The target is an acetyltransferase from Gammaproteobacteria, possibly a single domain of it.

Target sequence: MACFDVFNGDADGICSLVQLRLAAPAESTLITGVKRDIDLLKHVEATVGDVVTVLDISMQKNAAELHRVLDTGASVSYFDHHQSGDIPNHPALSAHIDLSPTTCTALIVDQFLKQRFHLWAMTAAFGDNLTEVAEALAKQAGLIEKDTLALQQLGIALNYNGYGSSLEDLFYHPADLYRQCVAFTTPLDFIHERSDIFNRLNDGYHQDMSAAQQAPLIYQSDSVAVVVLPQEAWARRRWCFWQ

Starting nanobody, numbered sequentially along the chain: QVQLQESGGGLVAAGGSLRLSCAASGNIKDIALEGWYRQAPGKERELVASILGDGFTNYADSVKGRFTISRDNAKNTVYLAMASLKPEDTAVYYCAAMKLAFRDSRGGIYILSLYWGQGTQVTVSS

The predicted pose of the binder on its target:
Amino acid sequence: MACFDVFNGDADGICSLVQLRLAAPAESTLITGVKRDIDLLKHVEATVGDVVTVLDISMQKNAAELHRVLDTGASVSYFDHHQSGDIPNHPALSAHIDLSPTTCTALIVDQFLKQRFHLWAMTAAFGDNLTEVAEALAKQAGLIEKDTLALQQLGIALNYNGYGSSLEDLFYHPADLYRQCVAFTTPLDFIHERSDIFNRLNDGYHQDMSAAQQAPLIYQSDSVAVVVLPQEAWARRRWCFWQ
Amino acid sequence: QVQLQESGGGLVAAGGSLRLSCAASGNIKDIALEGWYRQAPGKERELVASILGDGFTNYADSVKGRFTISRDNAKNTVYLAMASLKPEDTAVYYCAAMKLAFRDSRGGIYILSLYWGQGTQVTVSS
Repeated sequence: MACFDVFNGDADGICSLVQLRLAAPAESTLITGVKRDIDLLKHVEATVGDVVTVLDISMQKNAAELHRVLDTGASVSYFDHHQSGDIPNHPALSAHIDLSPTTCTALIVDQFLKQRFHLWAMTAAFGDNLTEVAEALAKQAGLIEKDTLALQQLGIALNYNGYGSSLEDLFYHPADLYRQCVAFTTPLDFIHERSDIFNRLNDGYHQDMSAAQQAPLIYQSDSVAVVVLPQEAWARRRWCFWQ
Repeated sequence: QVQLQESGGGLVAAGGSLRLSCAASGNIKDIALEGWYRQAPGKERELVASILGDGFTNYADSVKGRFTISRDNAKNTVYLAMASLKPEDTAVYYCAAMKLAFRDSRGGIYILSLYWGQGTQVTVSS
């Protein structure tokens, strides 16, 4: 029996898997990529009795590969908030799809786990731009402002790490980042004990955004702008080159 | 789909203060960055101050220590408090908001949605 964990390399995908594996530890094959790389199910080579977990990638976009994996006799647990298309009626598929604009995959997992690792879900919600939802959850959980800001910074920085054209453009490979995060029951402990990783992500985000703000615009319309980053910033960049 | 409404400009004596406001409405969920730019006669538009979603701020060297950018998330409003104003600060001030977009893997192209307010005049008399 092999275990496959397939997840989008953004904050939502990473924090979703962290919660699931804190609840149910497993040695798994990690299949992930940059944020925009959502065709991940094609990389799963499963056989009968294998277990596949899929997080934060569109079922609609992966429909053919989902059918292929189910046809192998593997079981699939699928958590997502993107368009699903027609969800297969298959006894080996457990689908947890919620299209609400006020949720994300990590919050779906949070509900599934009865909030057992709730702060990781809040972190993902901040990273997925659900700022009001995440602030309300933090207030309900009794977090002080300092800790709420720390979760927001982590969520945004985890999410930003996935914004690259290739894995070499990222501060950390998403699988490596997941492995560092899953060691910690709460993201506050991760921030404290691995401040080297947190600071690298957070400082990189701020430096890149500062450079983008100061770069000359090369094209602008009512709905689109394109920027050219300096070559030095481009050589260090994992995320943004033009808009 | 984002509308920016500026207010607070005007005429002020050197050494005085003003506060600019920029209220955002419309599809504002994915705004990653907001800021103030200014354009003096005969010059290019330049960054004055910016604020990110996590509250991180950046300032032009010429305004550090005199200007403060802040955000009220409940009102979706960004403020620029300007103190110790100088004649050199005379310009049209523009509010801006940016949304991040996905990049094209082939070229590393990064598309921002950039929105501007109408501009508000600040005039500092000597």

Every structure and binding effect described here was computed, not measured.

## Trial 1

We began in the nanobody's CDR3 with G108L and L114V. G108 only grazed target W234 and W242, and L114 sat loosely near target L217 and A225. The prediction was essentially unchanged, so the starting design remained the incumbent. In a shifted pose, L108 met target L229 and V114 met target A225, but these hydrophobic contacts brought no net gain.

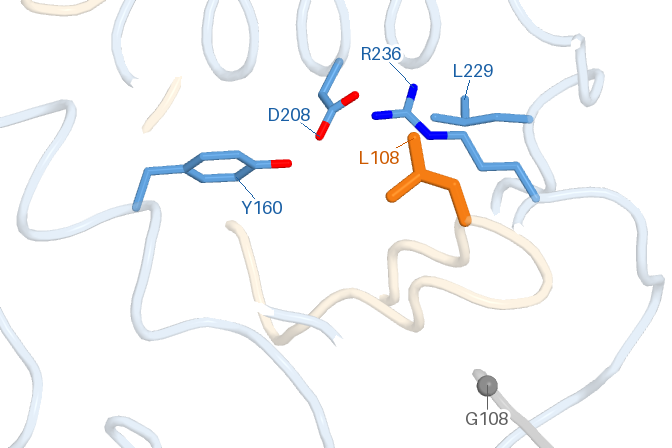
G108L near target Y160, D208 and L229, with the old binder overlaid on the new pose (old side chain gray, new orange, target residues blue). Only one of the repeated predictions is pictured each time, with dashes for its possible hydrogen bonds; the text follows the consensus of the predictions, so the two can differ.

## Trial 2

R103E reversed a CDR3 charge that lightly brushed target R36 and Y163 through S165. Predicted affinity held level, and the incumbent stayed. The binder moved and E103 found no lasting partner, suggesting that this position contributed little in the starting pose.

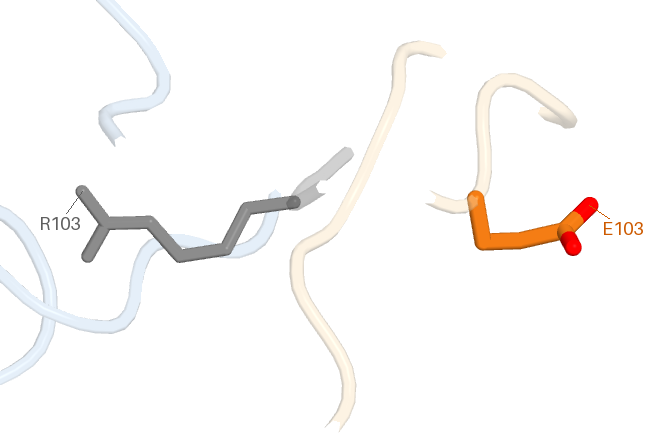
R103E, old binder overlaid on the new pose, with no target residue close enough to draw.

## Trial 3

Next came K29R in CDR1 and N58S in CDR2. K29 had hovered near target P101 and D128 through L130, and N58 near target S210 and Q213. The pair was predicted to stabilize the complex greatly and became the incumbent.

R29 formed a salt bridge with target D128 and hydrogen bonds to the backbone of target P101, T103 and D128. The binder resettled, bringing CDR3 against target D169 and F171, while S58 stayed peripheral. Arginine's flat guanidinium can reach several carbonyls at once, making it the likelier contributor, although the two mutations came together.

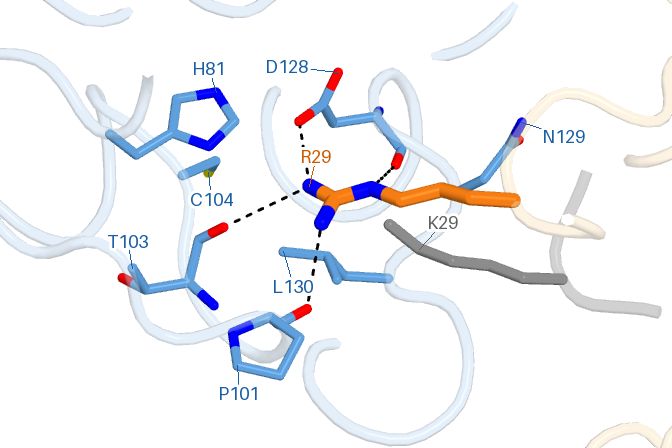
K29R among target P101, T103, D128, N129 and L130.

## Trial 4

L100D, S105P and Y110L all fell in CDR3. L100 lay against target Y163, the S105 backbone bonded to target D169, and Y110 rested on target V227 and W239. The variant came out even in the prediction and was not kept. D100 lost its contact and P105 its hydrogen bond, while L110 paired backbones with target V227. Gains and losses may have cancelled.

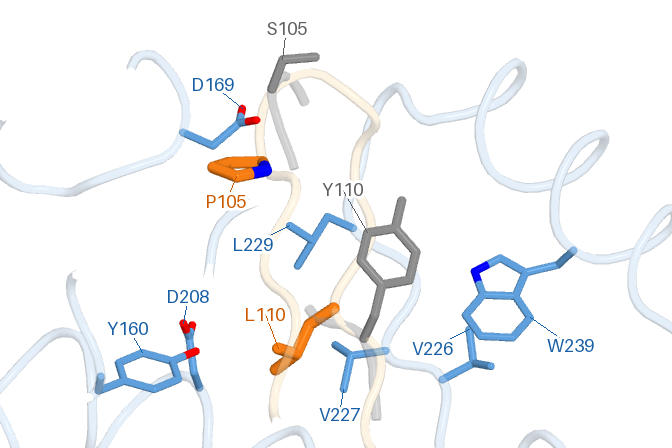
Y110L and S105P, with target D169, D208, V227 and W239.

## Trial 5

This trial combined G53N in CDR2 with F102I and Y110L in CDR3. G53 bonded through its backbone to target Q152, F102 covered target Y163 through S165 and W242, and Y110 still lay on target V227 and W239. The modelled interaction got stronger, and all three were carried forward.

In an adjusted pose, N53 kept the backbone bond and added hydrogen bonds to target N129 and Y205. I102 leaned on target R36 and S165, and L110 again paired with target V227. An amide bridging two polar groups and a backbone pairing could both have helped, but neither was isolated.

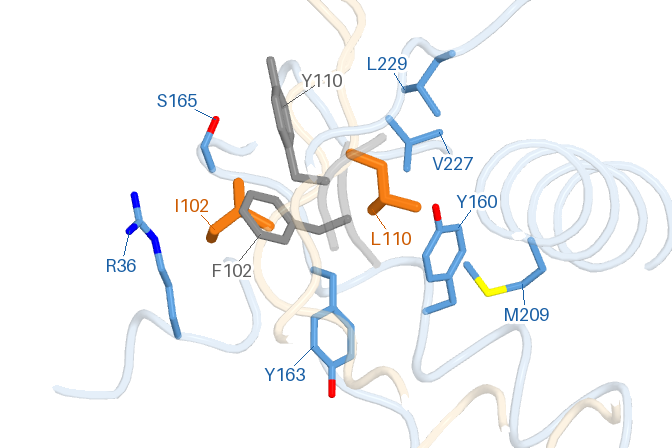
Y110L and F102I, with target R36, S165, V227 and L229.

## Trial 6

S58N restored the original CDR2 residue, replacing a serine that only skimmed target Q213 and Q214. Predicted affinity increased, giving a new incumbent. N58 now hydrogen-bonded to target Q213, and the binder's framework residues Y37 and R45 engaged target Q213 and L217. The longer amide probably reached where serine could not, which also supported R29 as the source of the gain in trial 3.

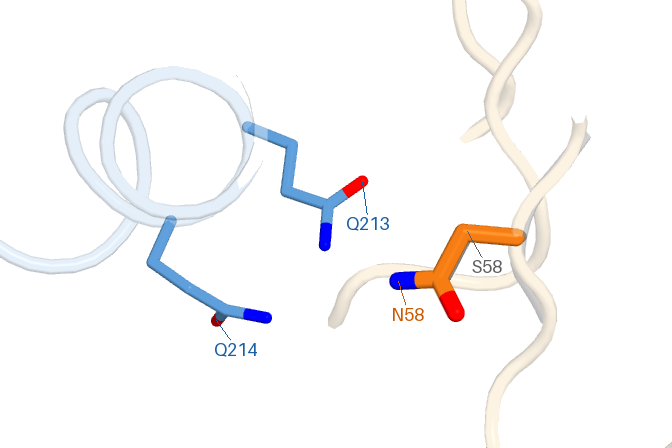
S58N beside target Q213 and Q214.

## Trial 7

I31N in CDR1 was paired with R106G in CDR3. The I31 backbone bonded to target N129. R106 hydrogen-bonded to target S166 and held target D169 by both a salt bridge and a backbone bond. The variant was predicted to bind far worse and was dropped. Neither new residue kept a stable contact, and the pose changed. Two loops had apparently loosened together, so the loss could not be assigned to either.

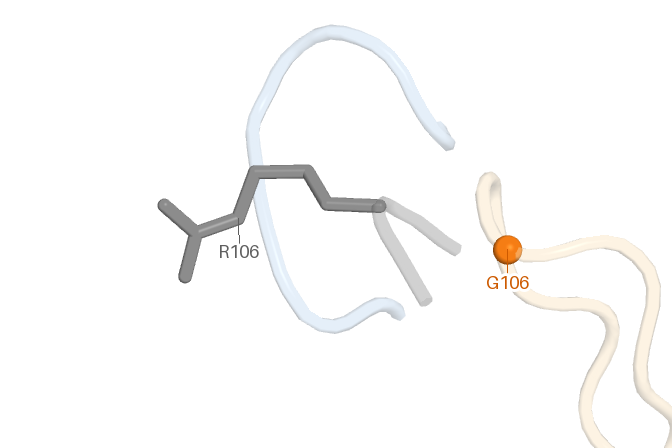
R106G, old binder overlaid on the new pose, with no target residue close enough to draw.

## Trial 8

G108N altered a CDR3 glycine that now paired backbones with target L229. It was predicted to destabilize the complex, and the incumbent stood. N108 kept the pairing and even added a hydrogen bond, but the binder's L33, R45 and N58 lost contacts along the target's A212 to L217 stretch. A local gain may have cost fit elsewhere. Leucine had been tolerated here in an earlier pose, so size alone was an uncertain explanation.

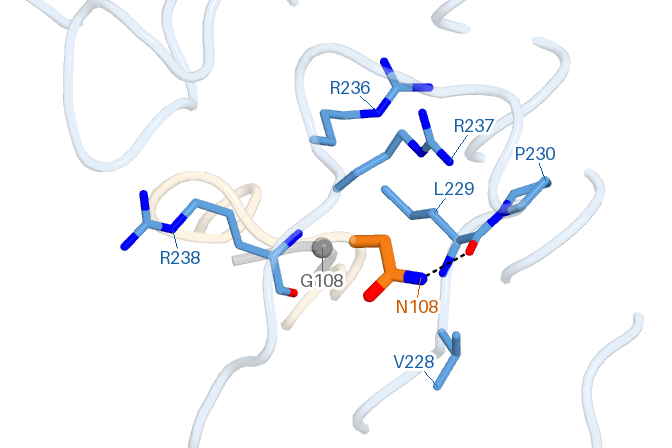
G108N near target V228, L229 and R237.

## Trial 9

R106I and L112M were both in CDR3. R106 engaged target S166, E168 and D169, while L112 nestled against target A212 and paired backbones with target A225. Predicted affinity hardly moved, and neither was adopted. I106 gave up the salt bridge but retained the backbone bond to target D169. M112 kept its pairing and reached target M209. The charge at 106 therefore looked dispensable.

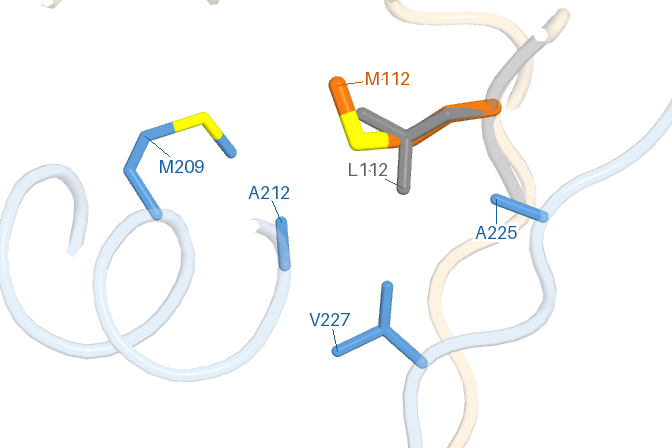
L112M among target M209, A212, A225 and V227.

## Trial 10

R106T replaced the same arginine, together with S113G at a CDR3 serine in faint contact with target S223. This pair came out behind in the prediction and was set aside. T106 lost target D169 altogether, the pose moved, and the binder's R29 and N53 each lost a contact. Across the substitutions at 106, the outcome tracked survival of the backbone bond to target D169, though each came with a second mutation.

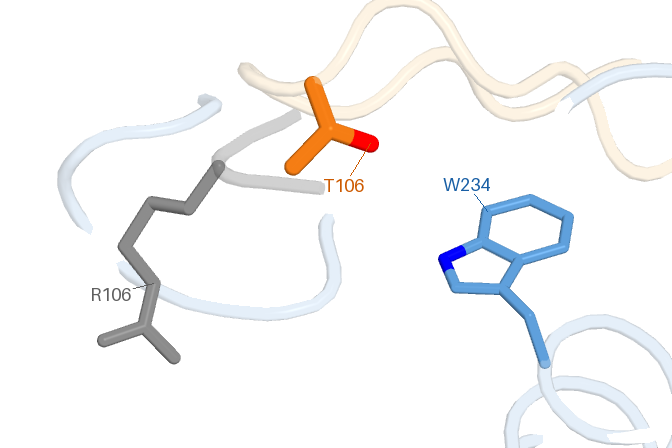
R106T near target W234, with the old binder overlaid on the new pose.

## Trial 11

N53E and F56Q in CDR2 were joined by L100M in CDR3. N53 bridged target N129 and Y205, F56 lay against target H206, and L100 touched target Y160, Y163 and M209. The modelled interaction got weaker, leaving the incumbent in place. E53 lost the bond to target Y205, Q56 traded aromatic contact for a hydrogen bond to target H206, and M100 preserved leucine's contacts. The CDR2 mutations were thus the likelier cause.

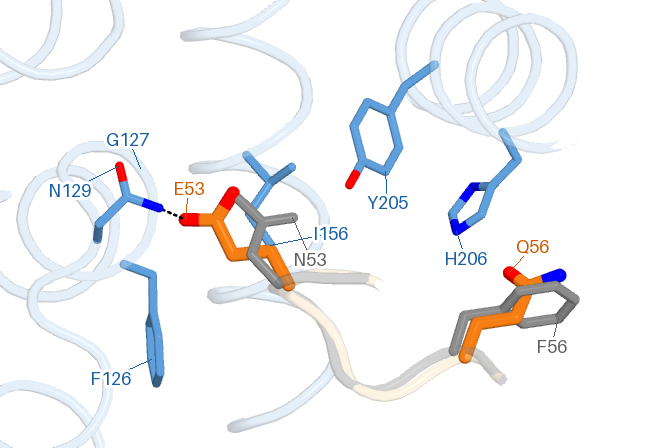
N53E and F56Q, with target N129, I156, Y205 and H206.

## Trial 12

I109T and L112A shrank two hydrophobic CDR3 residues. I109 rested on target V226, and L112 on target A212 and A225. Predicted affinity decreased, so both were discarded. The replacements made only glancing contacts, and the backbone pairing with target A225 disappeared. Nonpolar bulk probably helped hold the loop against this target strand.

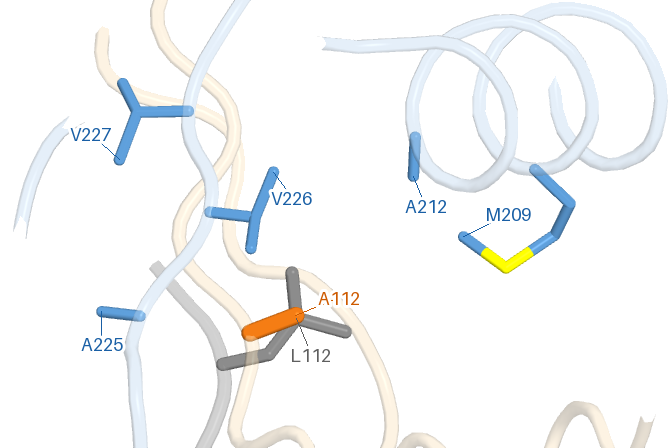
L112A near target A212, A225 and V226.

## Trial 13

S105A removed a CDR3 hydroxyl that hydrogen-bonded to target D169. The predicted effect was neutral, and the incumbent was retained. A105 kept the backbone bond to target D169 and also touched target E232. As at 106, the main chain seemed to matter more than the side chain.

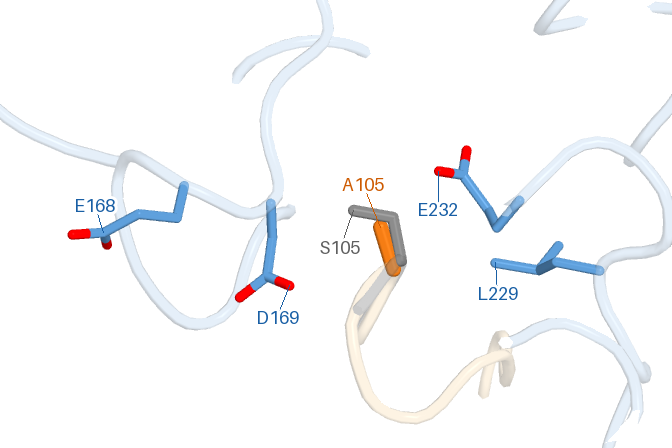
S105A beside target E168, D169 and E232.

## Trial 14

R29K, L52N and L110Q changed one residue in each CDR. R29 held its network around target D128, L52 lay across target Y205, H206 and M209, and L110 ran along target V227 and L229. The trio was predicted to destabilize the complex severely and was rejected. No reliable binding pose emerged, so there were no new contacts to interpret. Losing the guanidinium while making two hydrophobic positions polar plausibly removed too much support.

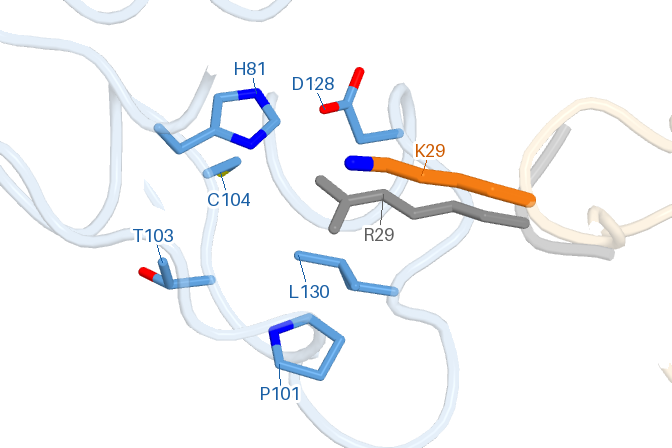
R29K, overlaid on the earlier design's pose, with target P101, T103 and D128.

## Trial 15

We returned to CDR3 with A101Y, I102S and L110Y. A101 was marginally in touch with target Y163, I102 contacted target R36, G164 and S165, and L110 paired with target V227. The design came out far behind in the prediction and was not kept. Y101 gained nothing, and S102 was left with a hydrogen bond to target S165. Y110 turned toward target D208 and R237 and, like the earlier tyrosine here, lacked the backbone pairing, a plausible part of the loss.

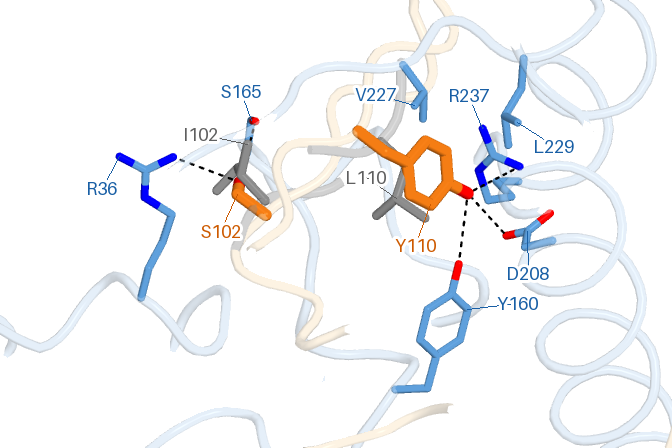
L110Y and I102S, with target S165, D208, V227 and R237.

## Trial 16

L52F, N53S and D54Q rewrote the middle of CDR2. L52 covered target Y205, H206 and M209, N53 bridged target N129 and Y205, and D54 hydrogen-bonded to target H206. Predicted affinity decreased sharply, and the incumbent remained. F52 lay toward target M209 and Q213, S53 made no hydrogen bonds, and Q54 lost the bond to target H206. Dismantling this polar network probably drove the decline.

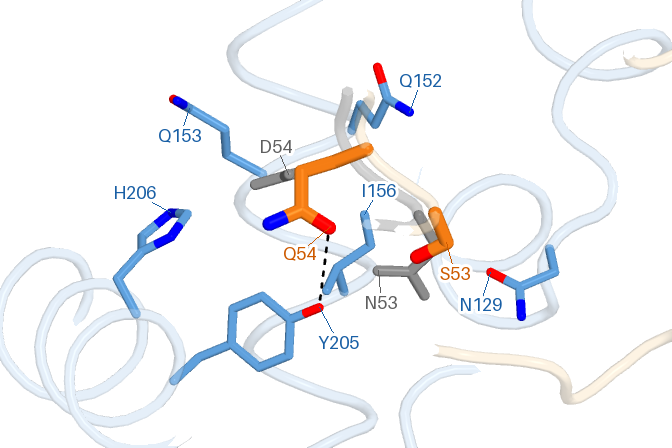
D54Q and N53S, with target N129, I156, Y205 and H206.

## Trial 17

L112M was tested alone, replacing the leucine against target A212 and A225. It was predicted to bind about equally well and was not adopted. M112 preserved the backbone pairing and touched target M209 and V227, so either sizeable hydrophobic residue seemed to serve. This also reinforced the reading that R106I had been harmless in trial 9.

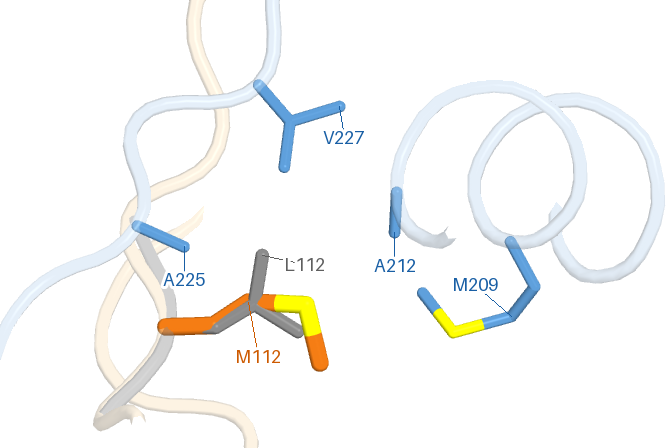
L112M with target M209, A212, A225 and V227.

## What the predictions favor

The best design was the incumbent from trial 6. It carried K29R, G53N, F102I and Y110L, had a confidently modelled interface, and was predicted to bind far better than the start.

Final sequence: QVQLQESGGGLVAAGGSLRLSCAASGNIRDIALEGWYRQAPGKERELVASILNDGFTNYADSVKGRFTISRDNAKNTVYLAMASLKPEDTAVYYCAAMKLAIRDSRGGILILSLYWGQGTQVTVSS

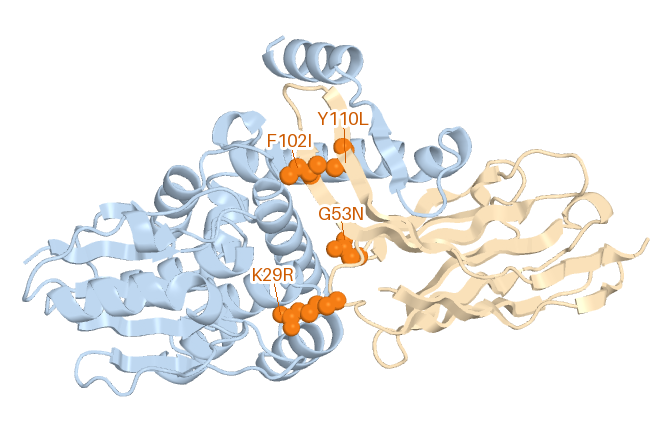
The final complex, with the target pale blue, the binder pale orange and side chains that differ from the start as orange spheres.

The predictions favored arginine at binder position 29, facing target D128 and nearby backbone carbonyls. In CDR2 they favored asparagine at 53 to bridge target N129 and Y205, and asparagine at 58 to reach target Q213, with L52, D54 and F56 gathered around target H206. Only the preference at 58 was isolated by a single mutation.

In CDR3 they favored backbone pairing along the target strand from A225 to L229, supported by hydrophobic side chains: isoleucine at binder position 109, leucine at 110, and leucine or methionine at 112. Binder positions 105 and 106 tolerated other side chains when their backbone bonds to target D169 survived.

The predictions argued against asparagine at 108, and against combinations that shrank the hydrophobic residues along that strand, made 52 and 110 polar, or broke CDR2's hydrogen bonds. An extra local contact was not enough when contacts elsewhere were lost.